Interviewer: The target is NHL repeat containing 4, from Boreoeutheria: MLGLEGPCWVGPGPDGGLAVSEEFGDVWLFGSACQPLGSLGVLKGHAFGNPAGVCTDVEGSVIVADEQGRRVTLFPRAREPVCLVSEGLGRPLGVACAPQGQLVVADAGDGCIKVYQYHSEPA

The starting minibinder is: QPSGPLQELPLPPEFFSEEVRIVHLFAHLLDPDDPNRLVIVVIYRFRGGGDHHDAREFHQRYFLIDLAADTLREIEPVPEARAEADRIIDFLN

The two are predicted to dock like this:
Amino acid sequence: MLGLEGPCWVGPGPDGGLAVSEEFGDVWLFGSACQPLGSLGVLKGHAFGNPAGVCTDVEGSVIVADEQGRRVTLFPRAREPVCLVSEGLGRPLGVACAPQGQLVVADAGDGCIKVYQYHSEPA
Amino acid sequence: QPSGPLQELPLPPEFFSEEVRIVHLFAHLLDPDDPNRLVIVVIYRFRGGGDHHDAREFHQRYFLIDLAADTLREIEPVPEARAEADRIIDFLN
Repeated sequence: MLGLEGPCWVGPGPDGGLAVSEEFGDVWLFGSACQPLGSLGVLKGHAFGNPAGVCTDVEGSVIVADEQGRRVTLFPRAREPVCLVSEGLGRPLGVACAPQGQLVVADAGDGCIKVYQYHSEPA
Repeated sequence: QPSGPLQELPLPPEFFSEEVRIVHLFAHLLDPDDPNRLVIVVIYRFRGGGDHHDAREFHQRYFLIDLAADTLREIEPVPEARAEADRIIDFLN
């Protein structure tokens, strides 16, 4: 047990680890041996409302749906966070990314999956 | 920056009910050469109450999105995606 109390969301983290969203809290990162690596709130100076779904893209960037903030934010490894979606979301809960740059958002407010094409191809 | 969504595809409404808590969502390509066909895996647990006694038990359901056909349908588990889902669930247990 990783000390996960109450509701949380889990997804793959960078380098074969995990990312865990804490209800009304932070997003915590763990390595492949379950060792704690810190949090996005601290490492990136980001304030979440209610972080929910998380995923990691092929570049190692973490993507987080913020239910209260009604946005989906990309957290690159070595750059400032980037807001991918900030409009048209009711209650973004789930998020997934596909290798070809699709972003999948499960929106509980609208009862549907919303699929976006985002472009994150490094030079 | 992204434009609006390419697709909006209804998910079974029970996933958004008070009885269900989705804990993970991920996408898997069926065919690396066909980015329009995505397997979506929903990993969830029940919040308790009703007929579900063990809120710690994780469940998984699989859906195929076809962006070219604008469809979503439930499918049987895909072996590679199931292996990934099982690893995530084992990590949580």

All structures and binding effects here are computed and would need confirming by experiment.

In the first round, do L to M at position 6 and I to R at position 40 strengthen the binder's hold on the target?

Designer: No, predicted binding gets far weaker, and the model cannot place the binder reliably. Binder I40 normally rests against target V104, so burying a charge there may be the problem, but the two substitutions are not separated.

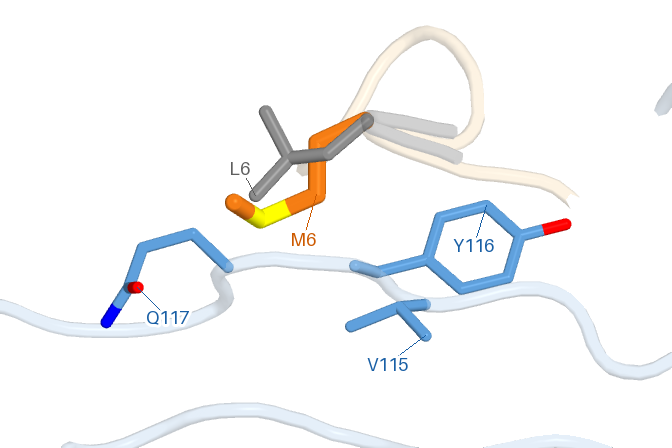
L to M at position 6 beside target V115, Y116 and Q117, with the old side chain gray, the new one orange and target residues blue. Each close-up shows one of several predicted models, with close polar atoms joined by dashes; the description keeps to bonds found in a majority of the models.

Interviewer: How does L to E at position 6 look for binding?

Designer: Unremarkable, with predicted binding about unchanged. This loop residue loses contact with target Y116 but still touches Q117 and keeps its backbone hydrogen bond to V115, a bond that does not require a leucine side chain.

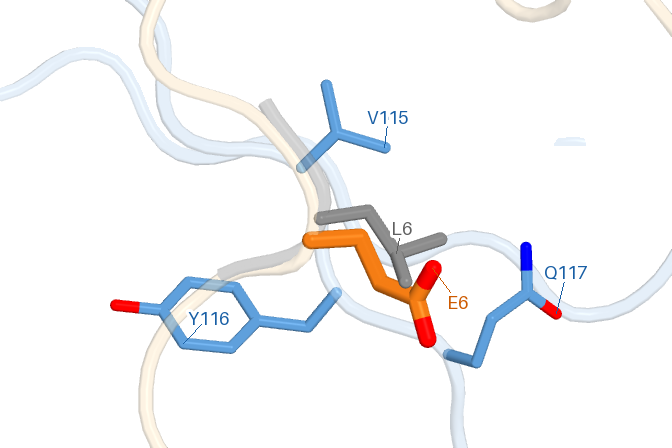
L to E at position 6, near target V115, Y116 and Q117.

Interviewer: Describe how the variant with F to Y at position 16 and F to L at position 26 binds compared with the running best.

Designer: It is predicted to bind about as well. The loop tyrosine keeps target A108 and G111, loses D107 and adds a hydrogen bond to the backbone of C112. Either residue at binder position 26 only grazes target A96.

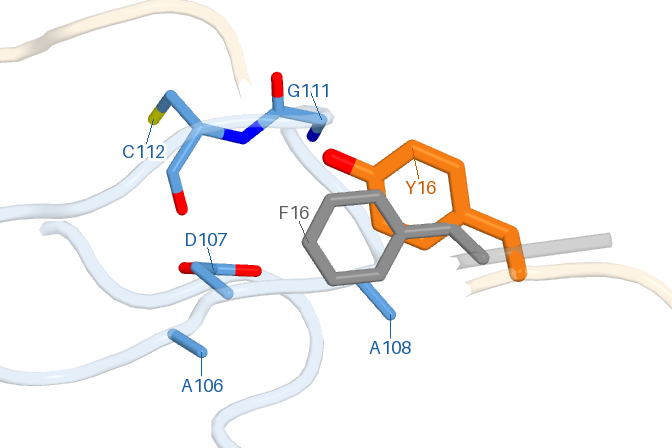
F to Y at position 16, with target D107, A108, G111 and C112.

Interviewer: Does E to A at position 8 strengthen binding?

Designer: No, computed binding stays about the same. The glutamate, in the binder's first strand, lies against target K114, which alanine hardly reaches. That pairing of opposite charges apparently contributes little.

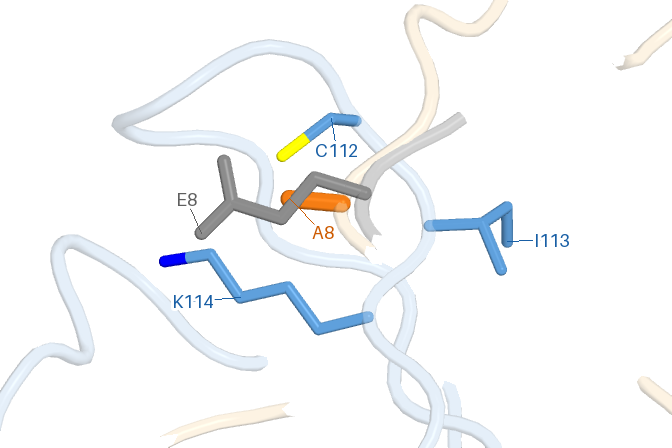
E to A at position 8, beside target C112, I113 and K114.

Interviewer: How does P to D at position 5 look?

Designer: Much the same in the prediction. This loop position gives up contacts with target K114 and Y116 and gains a backbone hydrogen bond with Q117, while binder L6 loses its own with target V115. The changes may cancel.

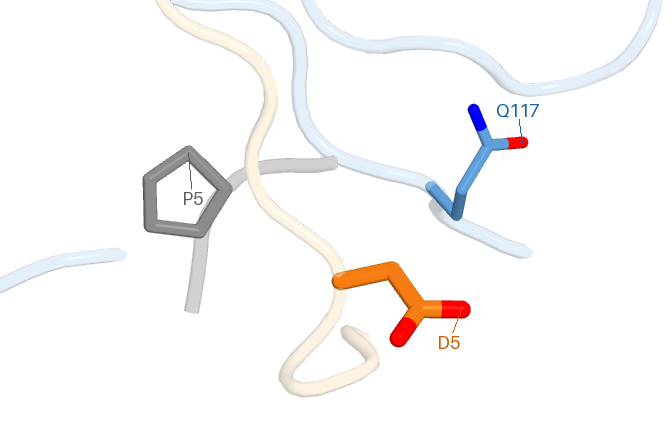
P to D at position 5 near target Q117, with the old binder laid onto the new pose.

Interviewer: Describe how the variant with P to V at position 5 and L to W at position 25 binds.

Designer: It is predicted to bind more weakly than the running best. Valine keeps proline's contacts. Tryptophan, in the second strand, keeps target G94 but trades V95 and A96 for W9, A106 and I113, and binder F16 and R21 lose contacts too. The large ring may fit poorly where leucine lies, though neither substitution is tested alone.

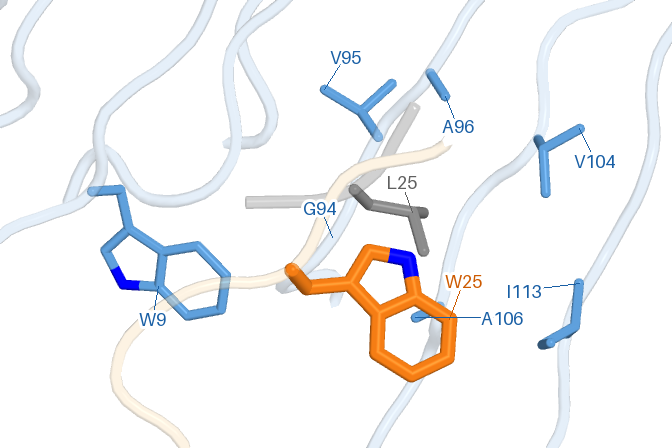
L to W at position 25, among target W9, G94, V95, A96, A106 and I113.

Interviewer: Does I to L at position 22 strengthen binding?

Designer: Yes, it strengthens predicted binding, and this variant becomes the running best. Both side chains sit in the second strand against target W9, so the contacts alone don't explain the gain. Leucine branches farther from the backbone and may fit the ring more comfortably.

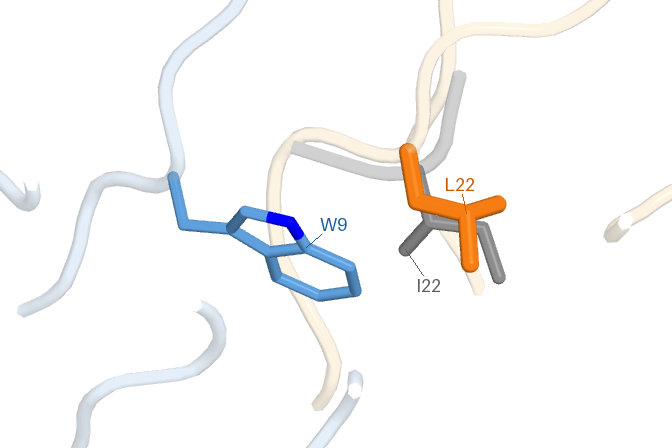
I to L at position 22, next to target W9.

Interviewer: How does L to Y at position 92 look?

Designer: Unremarkable, with computed binding about level. From the binder's helix, tyrosine keeps target V10 and also reaches L4, but binder V23 loses its backbone hydrogen bond with target V10, perhaps offsetting the added contact.

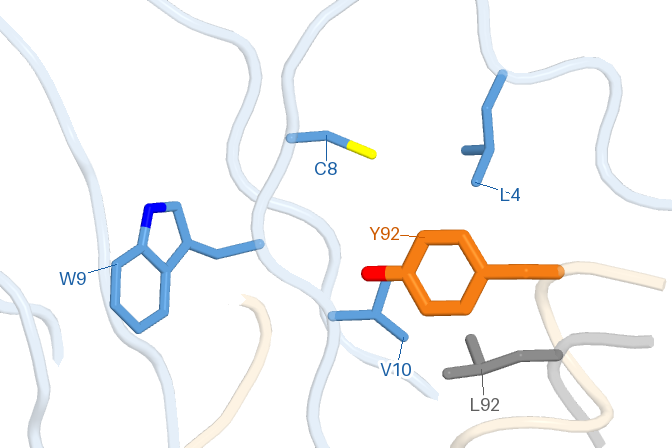
L to Y at position 92, with target L4, C8, W9 and V10.

Interviewer: Describe how the variant with L to Y at position 22 binds.

Designer: It is expected to bind much as the running best does. Tyrosine also lies against target W9, so an aromatic ring seems acceptable here without offering an advantage. Leucine stays.

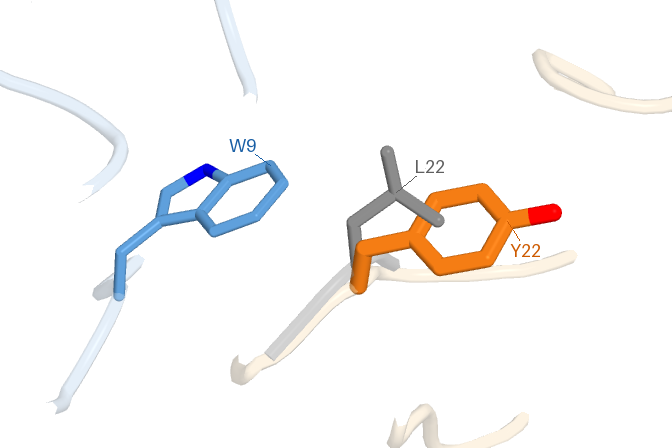
L to Y at position 22, next to target W9.

Interviewer: Do L to P at position 6 and H to S at position 24 strengthen binding?

Designer: Yes, predicted binding becomes far stronger, and both are carried forward. Proline keeps target Y116 and gains K114, giving up the Q117 contact and the backbone bond with V115. Serine, in the second strand, preserves histidine's hydrogen bond to the backbone of target V10. Elsewhere, binder S3 and R87 gain hydrogen bonds to target Q117 and G16 respectively, while binder L11 loses one to target G111. Proline may steady the loop, and serine may make the same bond with less crowding, but neither can be credited alone.

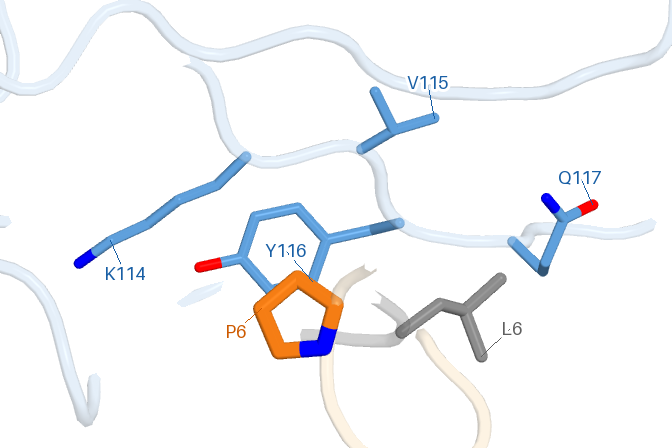
L to P at position 6, along target K114 through Q117.

Interviewer: How do S to H at position 3 and L to F at position 9 look?

Designer: Predicted binding hardly moves. Both keep their backbone hydrogen bonds, to target Q117 and I113 respectively, and phenylalanine adds contact with V115. The backbone probably matters more than the side chain at these positions.

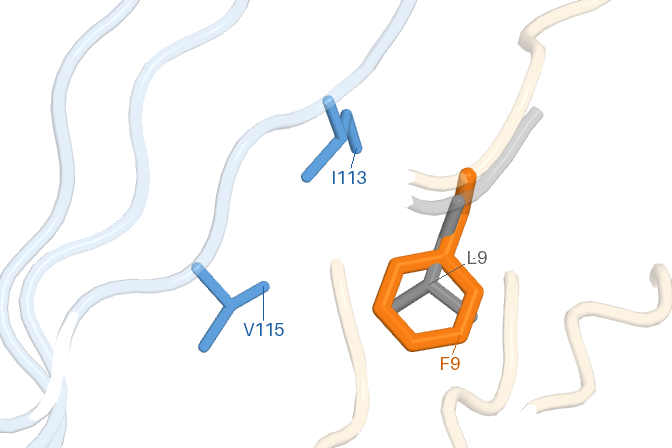
L to F at position 9, beside target I113 and V115.

Interviewer: Describe how the variant with only F to L at position 26 binds.

Designer: It is predicted to bind more tightly, and becomes the running best. Either side chain touches target P12 from the second strand, but now the binder's helix residues I88 and F91 gain target G11 and V10 respectively. The smaller residue may let the helix settle. Its earlier, neutral appearance came with tyrosine at position 16 and before the changes at 6, 22 and 24, so the benefit seems to depend on context.

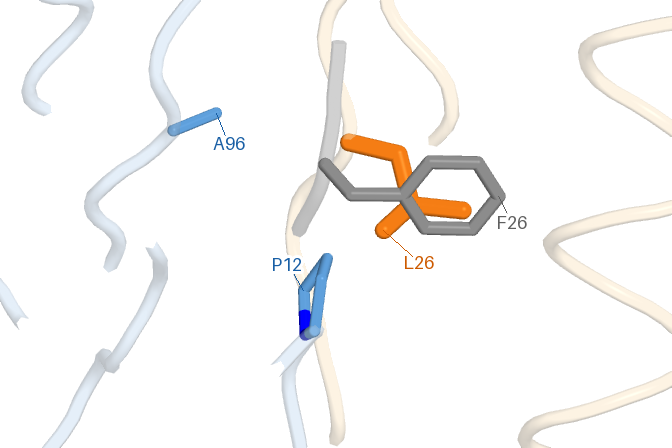
F to L at position 26, with target P12 and A96.

Interviewer: Does A to S at position 27 strengthen binding?

Designer: No, modelled binding gets weaker. This second-strand alanine nestles against target A96 and A98, which serine only brushes. A hydroxyl is probably costly to bury against such a nonpolar patch.

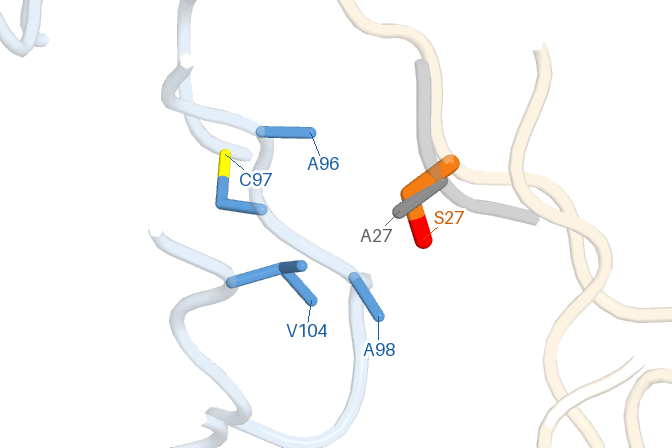
A to S at position 27, near target A96, C97, A98 and V104.

Interviewer: How do F to L at position 16 and L to F at position 92 look?

Designer: Unremarkable, with little predicted change. Leucine keeps target A108 but loses A106, D107 and G111, while phenylalanine adds C8 to its V10 contact. Binder L11 also regains its backbone bond with target G111, which may help compensate.

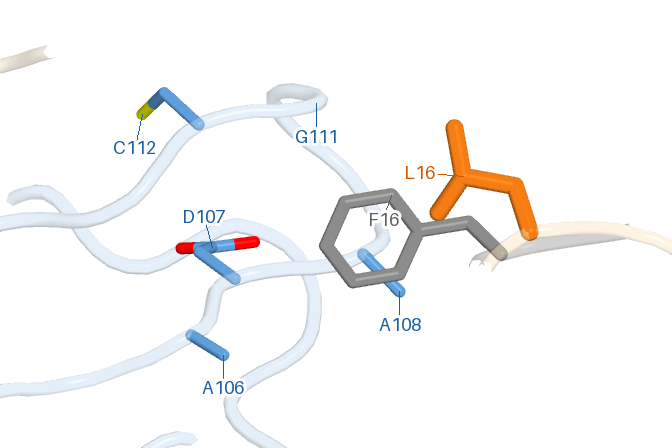
F to L at position 16, with target A106, D107, A108 and G111.

Interviewer: Describe how the variant with F to V at position 16 and L to M at position 72 binds.

Designer: It is computed to bind about as the running best does. Valine keeps only target A108, and methionine, in the fifth strand, makes fuller contact with target I113. Binder L11 again bonds to target G111, so the ring at position 16 appears replaceable, at least in these combinations.

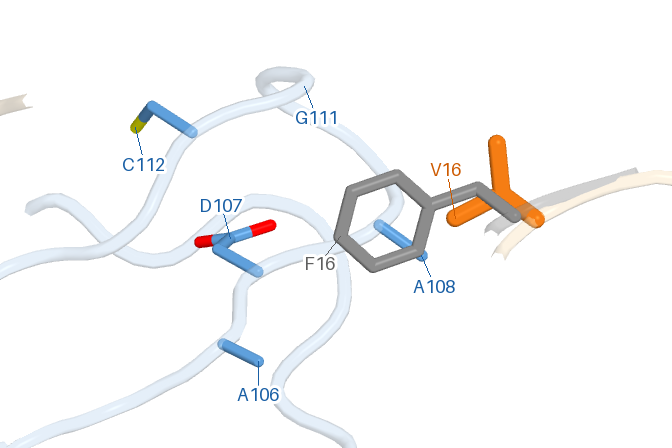
F to V at position 16, with target A106, D107, A108 and G111.

Interviewer: Does F to V at position 91 strengthen binding?

Designer: No, predicted binding stays about the same. This helix position keeps target L18 and C34 and gains L2, but loses V10, V20 and F30. The contacts don't explain why that costs so little.

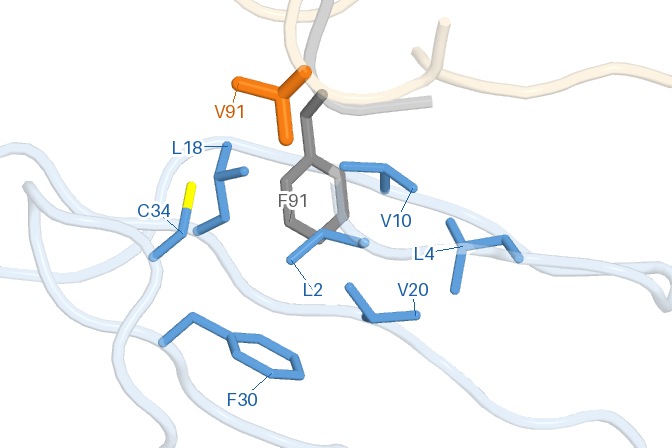
F to V at position 91, among target L2, V10, L18, V20, F30 and C34.

Interviewer: Which design ranks best overall?

Designer: The one with L to P at position 6, I to L at position 22, H to S at position 24 and F to L at position 26. It has a confidently modelled interface and is predicted to bind far better than the start: QPSGPPQELPLPPEFFSEEVRLVSLLAHLLDPDDPNRLVIVVIYRFRGGGDHHDAREFHQRYFLIDLAADTLREIEPVPEARAEADRIIDFLN

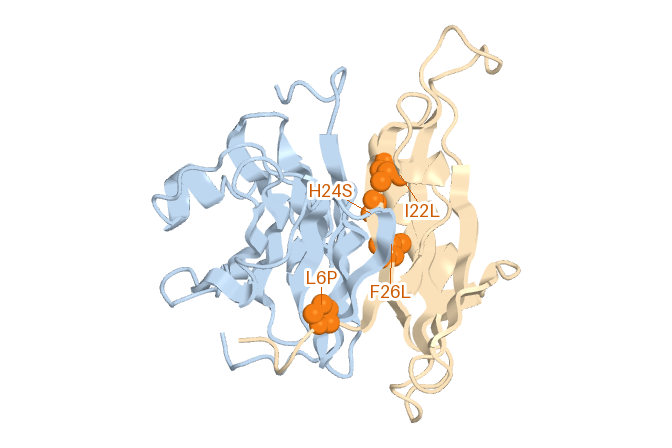
The whole final complex, with the target pale blue, the binder pale orange and side chains that differ from the start as orange spheres.

Interviewer: What does this target want from a binder?

Designer: The predictions favor backbone pairing supported by well-fitting nonpolar side chains. Binder positions 3, 7, 9 and 23 form backbone hydrogen bonds with target Q117, V115, I113 and V10 respectively. Along the binder's second strand, they favor leucine or tyrosine at 22 against target W9, leucine at 25 against target G94 through A96, leucine at 26 against target P12, and alanine at 27 against target A96 and A98. Proline at binder position 6 and serine at 24 are favored as a pair. Binder positions 16, 91 and 92 add hydrophobic contact but appear tolerant of different sizes.

The predictions argue against a polar serine at binder position 27. Tryptophan at 25 and arginine at 40 are also best avoided, though the evidence for each comes only from a paired substitution.